# Changing a minibinder against an Acinetobacter esterase

The target is an SGNH hydrolase-type esterase domain-containing protein from Acinetobacter.

Target sequence: MTKNIRYVALGGCNTIGEVNNMGCAYPEQIAESMGWSLENYGYTMCSTREGMQFFDLKNCKDADVLSIQYGGVDSWLTFKGSPFVLYYPDSPFRKFFRKIVKKIKKIARKFKWHKLVGSINVVPKDEYRKNLQYMLSKSQAKIILLIDTYPNRDMTREKRIMEYNEILEELSDNKRIFHVKNYEILKKDMKKNYDDSTHLSKQGQNIIAGECLDKIKSMTSI

Starting minibinder: SKMRNYLKRALDPRYSPEELNSLSDDELIRKVHIVIKELYGDDDFDEDKFEKFREQVYKNFAGMD

Backbone model:
């Protein structure tokens, strides 16, 4: 009914639709189905730390509808004391330093340094919750979708990802803030739902969009 | 255009509005492709892979018009 509903999508690579679904990922599908104006702020390798920065920089508090999909990077295991470089806003210095940090982390994983110095999540669960609460408390959106972190081919991550997804359920109220559960559905056929170990196929994107639309339509009288 | 706005938004954290406004659609698509490869640590540019990416982007937005 209302024209010019502003839908903002925050997330990572699968939110922007890398690489085969750019322009037709789940946020675009939702916006087309509902007739909403979309601002897709999906960016590669983003955690909730970057999410808070984009939330402020792009004035996402004024969005009428907000979807948030972070957790893949947040839940990633790294070694204690590993370097961290803020991903955005970008600069030549950050690009250079980020390459060095990625090389150090690749070498650390290859030689399993975490067994020597211990391991932690990139964004620990308490910080993940606080970062989401920041955005939720400031958002004026009437509909907020908290979207599951998707399964990864590396099944050693499953327990940790599910623990982060539990935080989404804890933050949902089923009145304004909805947990969109897609983990188990995507897991049922990862061969068809993924183009590689991490990036969703068109079928995987359609599943997320459908689950989001089901939540949206179940609560609206349009 | 809807595609042009999308491409500029995807590049927005890395490039100034002045630079982005000066680029053609194909140049914008090329920059997106390069940014993705850089973030995954793949600095080797392959023109054939770029052309496939470019074609896929145009197909995706043709379905959205």
């Amino acid at each position: 009914m209302t024209k010019n509903i502003r839908y903002v999508a925050l997330g990572g690579c699968n939110t922007i639709g890398e690489v085969n679904n750019m322009g037709c990922a789940y946020p675009e599908q939702i916006a087309e189905s509902m007739g909403w104006s979309l601002e897709n702020y999906g960016y590669t390798m983003c955690s909730t730390r970057e999410g808070m920065q984009f939330f402020d920089l792009k004035n996402c508090k004024d969005a009428d509808v907000l979807s948030i999909q972070y957790g893949g990077v947040d839940s990633w295991l790294t070694f204690k004391g590993s370097p961290f470089v803020l991903y955005y806003p970008d600069s030549p210095f950050r690009k250079f330093f980020r390459k060095i940090v990625k090389k150090i982390k690749k070498i650390a994983r290859k030689f399993k340094w975490h067994k020597l110095v211990g391991s932690i999540n990139v964004v620990p669960k308490d910080e993940y919750r606080k970062n989401l609460q920041y955005m939720l408390s400031k958002s004026q959106a009437k509909i907020i979708l908290l979207i599951d972190t998707y399964p990864n081919r590396d099944m050693t991550r499953e327990k940790r990802i599910m623990e982060y997804n539990e935080i989404l359920e804890e933050l949902s109220d089923n009145k304004r803030i909805f947990h969109v559960k897609n983990y188990e559905i995507l897991k049922k056929d990862m061969k068809k739902n993924y183009d590689d170990s991490t990036h969703l196929s068109k079928q995987g994107q359609n599943i997320i969009a459908g689950e989001c639309l089901d939540k949206i339509k179940s609560m609206t009288s349009i | 255009s809807k595609m042009r706005n999308y491409l500029k938004r995807a590049l927005d954290p890395r490039y100034s509005p002045e630079e982005l406004n000066s680029l053609s659609d194909d140049e914008l698509i090329r920059k997106v492709h390069i940014v993705i490869k850089e973030l995954y640590g793949d600095d080797d540019f392959d023109e054939d892979k770029f052309e496939k990416f470019r074609e896929q982007v145009y197909k995706n937005f043709a379905g959205m018009d």

All structures and outcomes here are computed, and none has been tested by experiment.

## 1. L39I and Y40E

The first variant changes L to I at position 39 and Y to E at position 40, both in the binder's third helix. It ranks about the same, so the starting design remains the baseline.

I39 keeps the leucine's contacts with target T44 and Y87 and adds M45 and Y88. E40 gives up the tyrosine's hydrogen bonds to target E18 and H199, and puts a negative charge near E18. Better packing may offset poorer electrostatics.

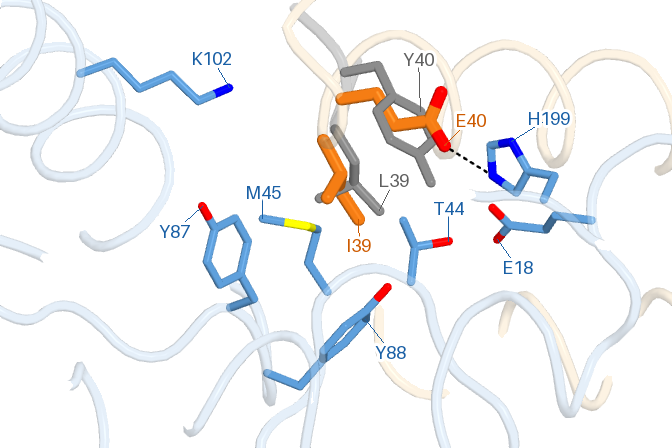
L39I and Y40E near target E18, T44, Y87 and H199, with old side chains gray, new ones orange and target residues blue. These views use one predicted model apiece and draw its polar contacts as dashes; a bond that most other predictions lack is treated as absent in the text.

## 2. P13R and I36Y

This variant has P to R at position 13, in the first helix, and I to Y at position 36, in the third. The modelled interaction gets weaker.

Binder P13 nestles against the target's aromatic Y43, F54 and Y88. Arginine loses Y88 and a backbone hydrogen bond to target D90, while binder Y36 loses the isoleucine's contact with target M22. Both replacements may be too bulky.

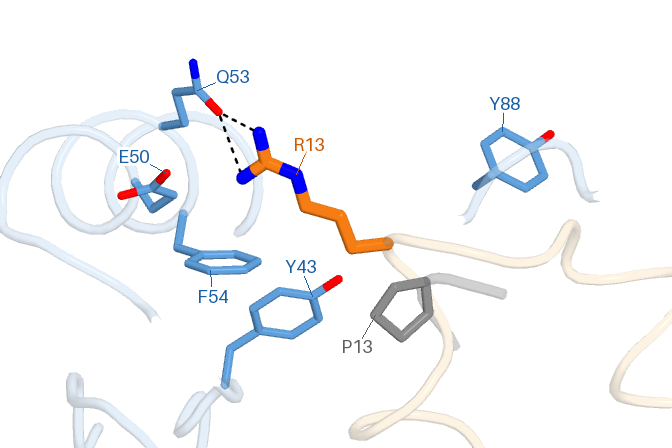
P13R beside target Y43, F54 and Y88.

## 3. V32E and L39I

In the third helix, V to E at position 32 joins L to I at position 39. The predicted loss is large.

No reliable bound arrangement emerges. Since variant 1 tolerates I39, suspicion falls on binder E32, which puts a charge where valine rested against the target's hydrophobic M22.

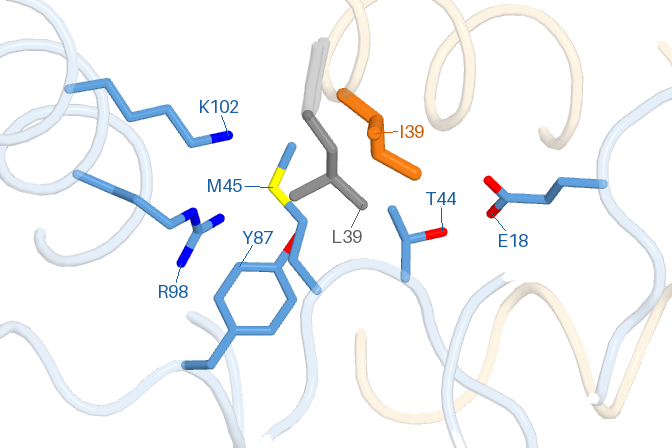
L39I, with the variant overlaid on the baseline's pose, near target T44, M45 and Y87.

## 4. E38Q and Y40L

The changes are E to Q at position 38 and Y to L at position 40, both in the third helix. Predicted affinity decreases.

Binder residue 38 only grazes the target in either form. The clearer difference is L40, which cannot make the tyrosine's hydrogen bonds to target E18 and H199 and finds no lasting contact instead.

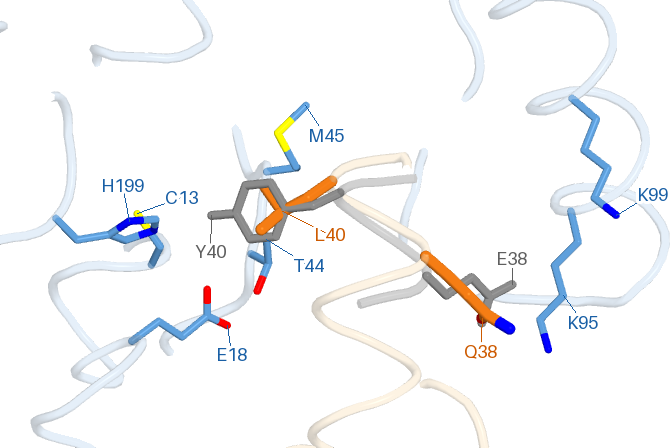
Y40L and E38Q with target E18, H199 and K95.

## 5. R14W and M64R

Next come R to W at position 14, in the first helix, and M to R at position 64, in the binder's tail. The predicted effect is positive, and both changes enter the baseline.

Binder R14 formed a salt bridge with target D90 but sat near the target's positive K95 and R98. Tryptophan removes that repulsion, hydrogen-bonds to D90 and lies against Y88. Binder E38 also gains a salt bridge to K95.

Where M64 only brushed the target, R64 pairs with its E32, hydrogen-bonds to the G23 backbone and touches C24. Either change could account for the gain.

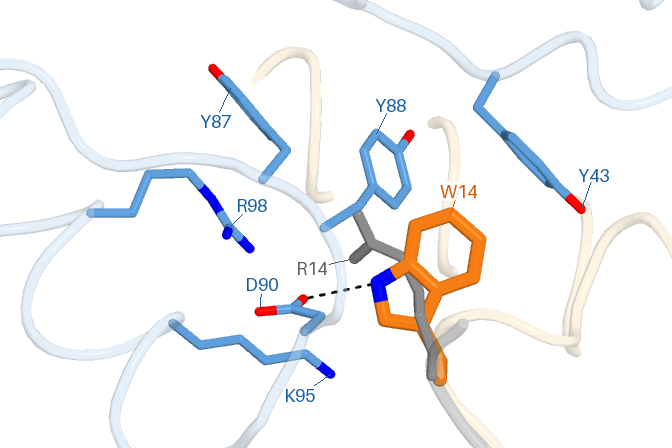
R14W among target Y88, D90, K95 and R98.

## 6. R9Q and N60R

This variant carries R to Q at position 9, in the first helix, and N to R at position 60, in the fourth. It ranks far worse.

The binder can no longer be placed with confidence. In the baseline, its R9 lies along the target's E39–Y41 strand, and its N60 hydrogen-bonds to the backbone of target N20 and M22. Disturbing either could be responsible.

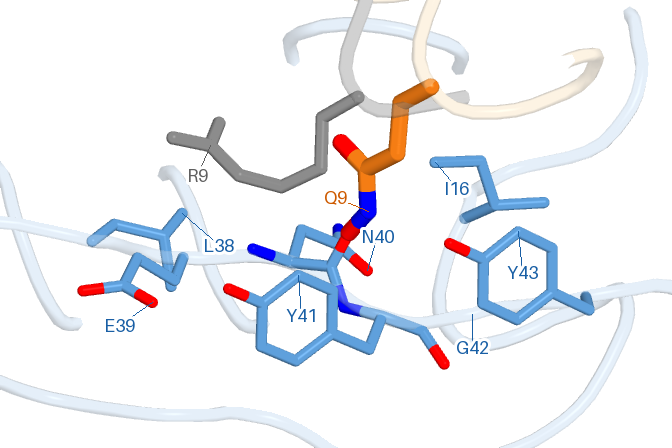
R9Q beside target E39, N40, Y41 and Y43.

## 7. E38K and Q56L

Here E to K at position 38 accompanies Q to L at position 56, in the fourth helix. The result is a predicted loss.

Reversing the charge at binder position 38 breaks the salt bridge to target K95, and lysine finds no other partner. Binder L56 still touches target N20, as glutamine did, so the charge reversal is the more visible cost.

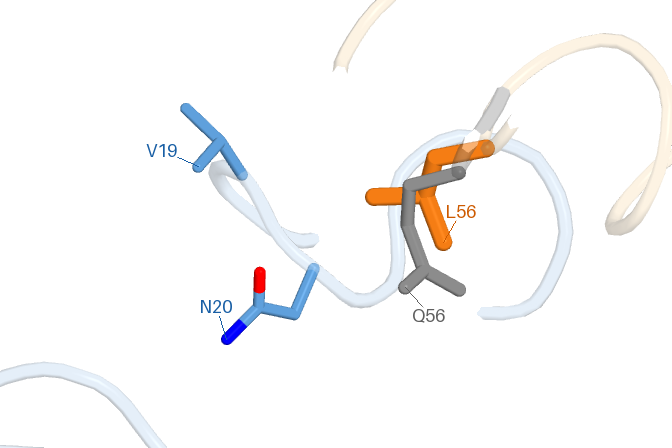
Q56L next to target V19 and N20.

## 8. R9I and F53V

R to I at position 9 is paired with F to V at position 53, in the fourth helix. The modelled interaction weakens.

Binder I9 keeps target Y41 and the backbone hydrogen bond to Y43, but no longer reaches E39 or N40. Binder V53 hardly meets target V19 and M22, which the phenylalanine ring covered. Both side chains appear too short.

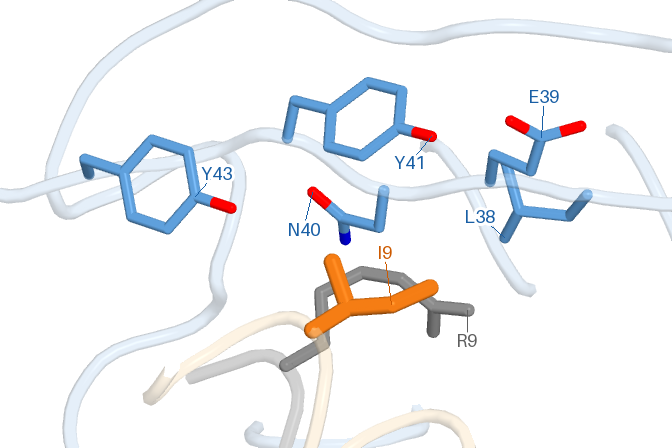
R9I alongside target E39, N40 and Y41.

## 9. P13A and R64M

The variant makes P to A at position 13 and R to M at position 64. Predicted affinity falls.

Binder A13 retains all of proline's aromatic neighbours and forms a backbone hydrogen bond to target D90. Restoring M64 removes the salt bridge to target E32 and the hydrogen bond to G23. That points toward R64 being useful, though the alanine may contribute to the loss.

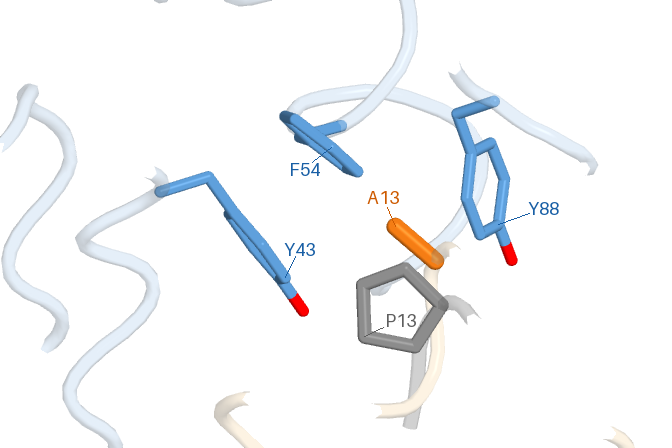
P13A against target Y43, F54 and Y88.

## 10. P13Q and Q56R

This time the changes are P to Q at position 13 and Q to R at position 56. The variant ranks worse.

Both new side chains keep their predecessors' target partners, so their own contacts don't explain the result. Nearby, binder Y6 and R9 lose hydrogen bonds to target G23 and Y43, while binder D12 gains one to Y43. The first helix may have shifted.

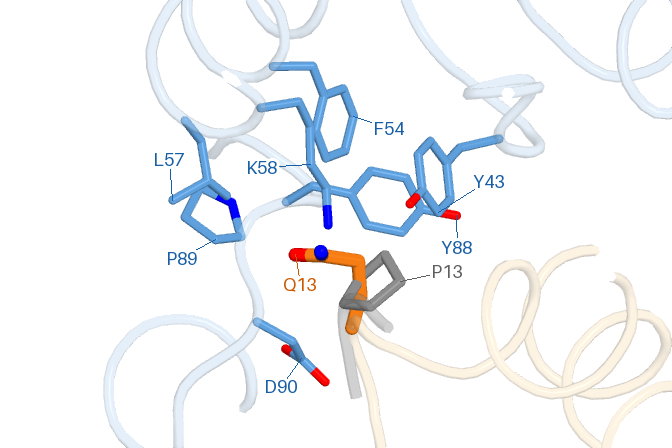
P13Q with target Y43, F54, Y88 and D90.

## 11. V32R and Y40S

The third helix receives V to R at position 32 and Y to S at position 40. The predicted effect is negative.

Binder R32 trades contact with target M22 for a salt bridge to E18. Serine at 40 seems too short to reach target E18, H199 or T44, and binder I36 also comes off M22. The new charge pair apparently cannot cover these losses.

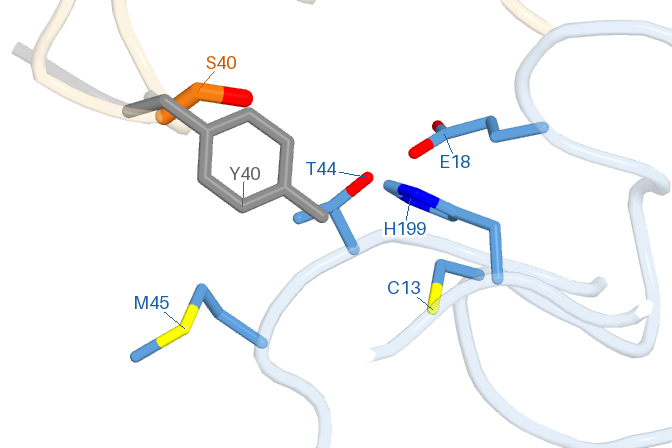
Y40S near target E18, T44 and H199.

## 12. Q56K and N60Q

In the fourth helix, Q to K at position 56 comes with N to Q at position 60. Predicted affinity decreases sharply.

The model finds no convincing placement, as in variant 6, which also replaces binder N60. Glutamine has the same amide one carbon farther out, which may spoil the hydrogen bonds to the target's N20 and M22 backbone.

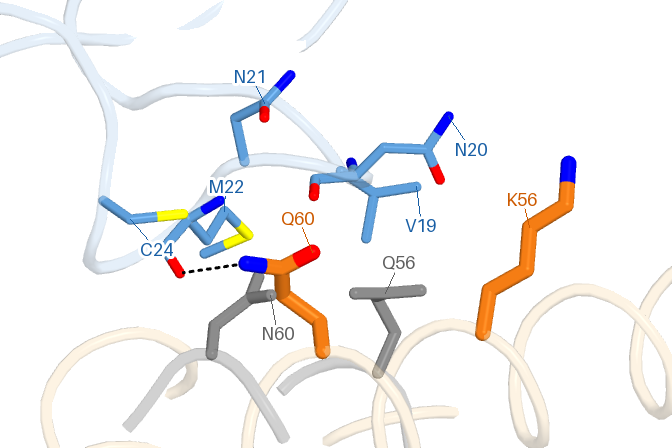
N60Q and Q56K beside target N20, M22 and C24.

## 13. I36Y and L39W

This variant introduces I to Y at position 36 and L to W at position 39. The modelled interaction gets much weaker.

Binder Y36 adds target T44, and W39 reaches M45 and Y87. However, W39 lacks the leucine's backbone hydrogen bond to target K102, and binder Y40 and F53 lose target T44 and V19, respectively. The contacts hardly explain so large a drop, but the big rings may crowd the interface.

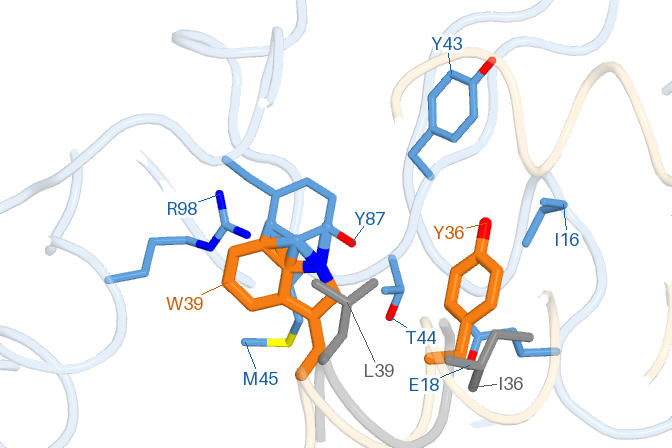
L39W and I36Y with target E18, T44, M45 and Y87.

## 14. F61W and R64A

The changes are F to W at position 61, in the fourth helix, and R to A at position 64. They bring a predicted loss.

Binder W61 rests on target G23 just as phenylalanine did. A64 gives up the arginine's contacts with target G23, C24 and E32, echoing variant 9 and strengthening the case for R64.

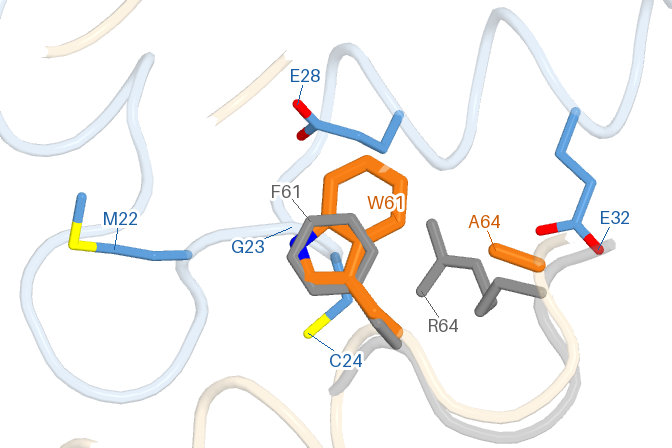
R64A and F61W near target G23, C24 and E32.

## 15. E19K and L39M

E to K at position 19, in the second helix, is combined with L to M at position 39. Predicted affinity increases, and both changes carry forward.

Binder residue 19 has no lasting target contact before or after. M39 loses the backbone hydrogen bond to target K102 but extends beyond T44 to M45, Y87 and Y88. Flexible methionine plausibly fits this patch better, although a longer-range charge effect from K19 remains possible.

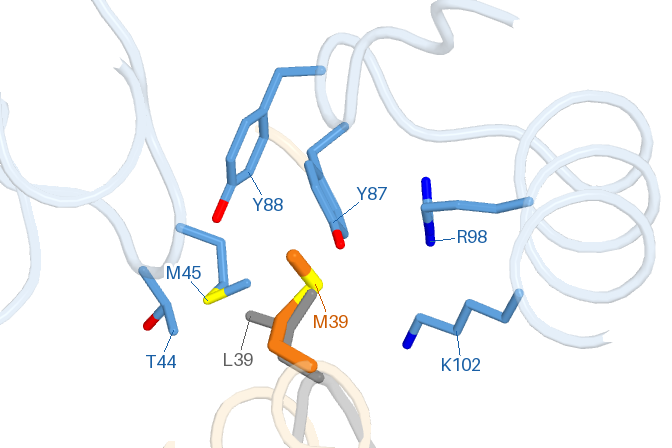
L39M among target T44, M45, Y87 and Y88.

## 16. I36Q and Y40R

This variant has I to Q at position 36 and Y to R at position 40. It ranks better and becomes the baseline.

Binder Q36 keeps the isoleucine's contacts with target E18 and M22. R40 exchanges the tyrosine's hydrogen bonds and T44 contact for a salt bridge to E18, a natural match for that acid. Binder M39 also gains target R98, while V32 leaves M22. The salt bridge is a likely contributor, but its effect is not isolated.

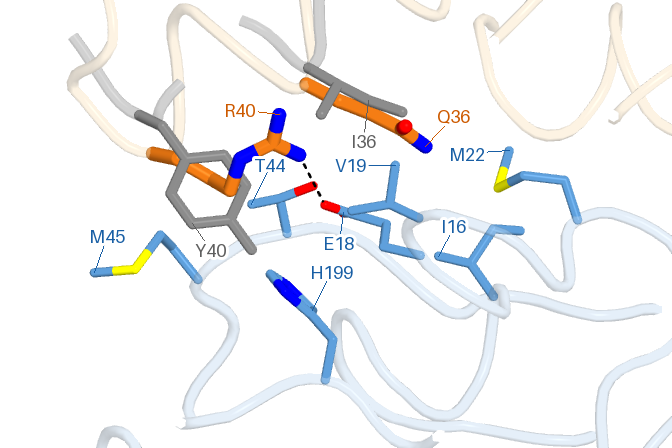
Y40R and I36Q beside target E18 and M22.

## 17. M39L and N60Q

M to L at position 39 is tried with N to Q at position 60. The predicted effect is strongly negative.

No dependable bound structure results. Earlier baselines dock well with L39, whereas every replacement of binder N60 coincides with this failure. Losing the asparagine's fit to the target backbone is the likelier cause.

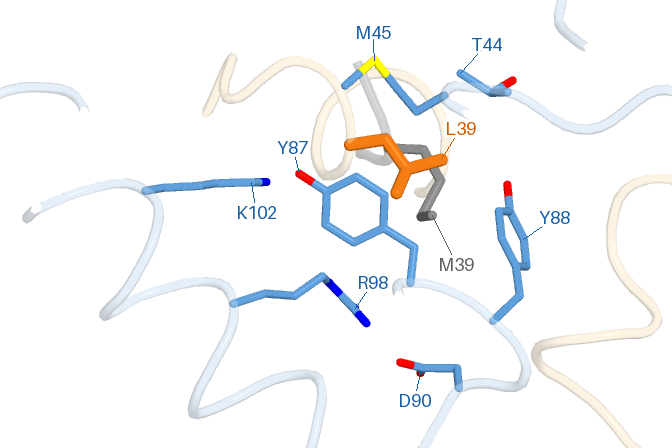
M39L near target T44, Y87, Y88 and R98.

## 18. H33F and E38D

The third helix takes H to F at position 33 and E to D at position 38. Predicted affinity is essentially unchanged, and the baseline stays.

Binder residue 33 stays clear of the target either way. The shorter D38 loses the salt bridge to target K95, but also escapes the like charge of D90 and gains a backbone hydrogen bond to K102. These effects may cancel.

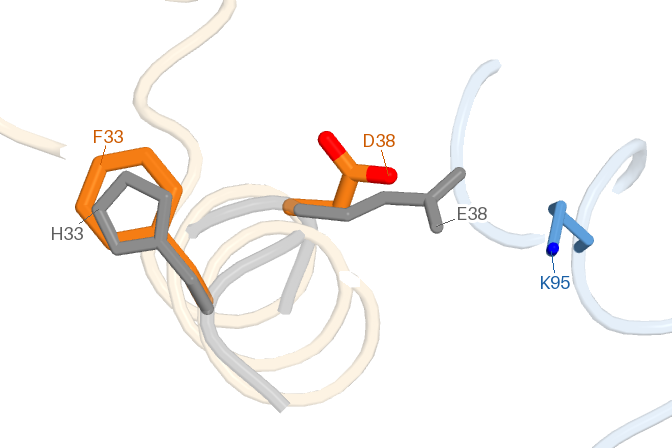
E38D and H33F, with target K95.

## The best design

Variant 16 is the best overall, combining R14W, E19K, I36Q, L39M, Y40R and M64R. It ranks far better than the start, and its predicted interface is confident.

Final sequence: SKMRNYLKRALDPWYSPEKLNSLSDDELIRKVHIVQKEMRGDDDFDEDKFEKFREQVYKNFAGRD

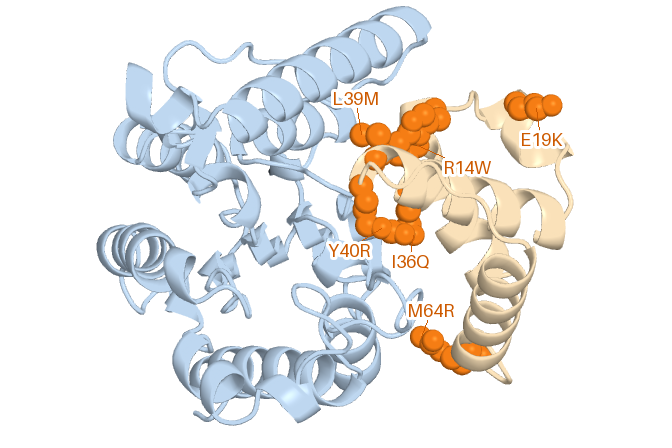
The final complex, with the target pale blue, the binder pale orange and the changed side chains as orange spheres.

## What this target wants

Because the changes come in pairs, these preferences are inferences. The predictions most clearly favor asparagine at binder position 60, hydrogen-bonded to the backbone of the target's N20–M22 loop. Binder Y6, F53 and F61 add aromatic packing around target M22 and G23, though Y6 is never varied.

In the first helix, they favor a long arginine at 9 along the target's strand, proline at 13 against its aromatic cluster, and tryptophan at 14 beside its Y88 and D90. The unchanged binder D12 pairs with target K58. In the third helix, they favor methionine at 39 and medium-sized glutamine at 36.

Complementary charges also fare well: binder R40 for target E18, binder R64 for target E32, and an acid at binder position 38 near the target's lysines.

The predictions argue against replacing binder N60, putting large rings at 36 and 39, placing a charge at 32 or lysine at 38, and shortening residues 9, 40, 53 or 64 until they lose their target partners.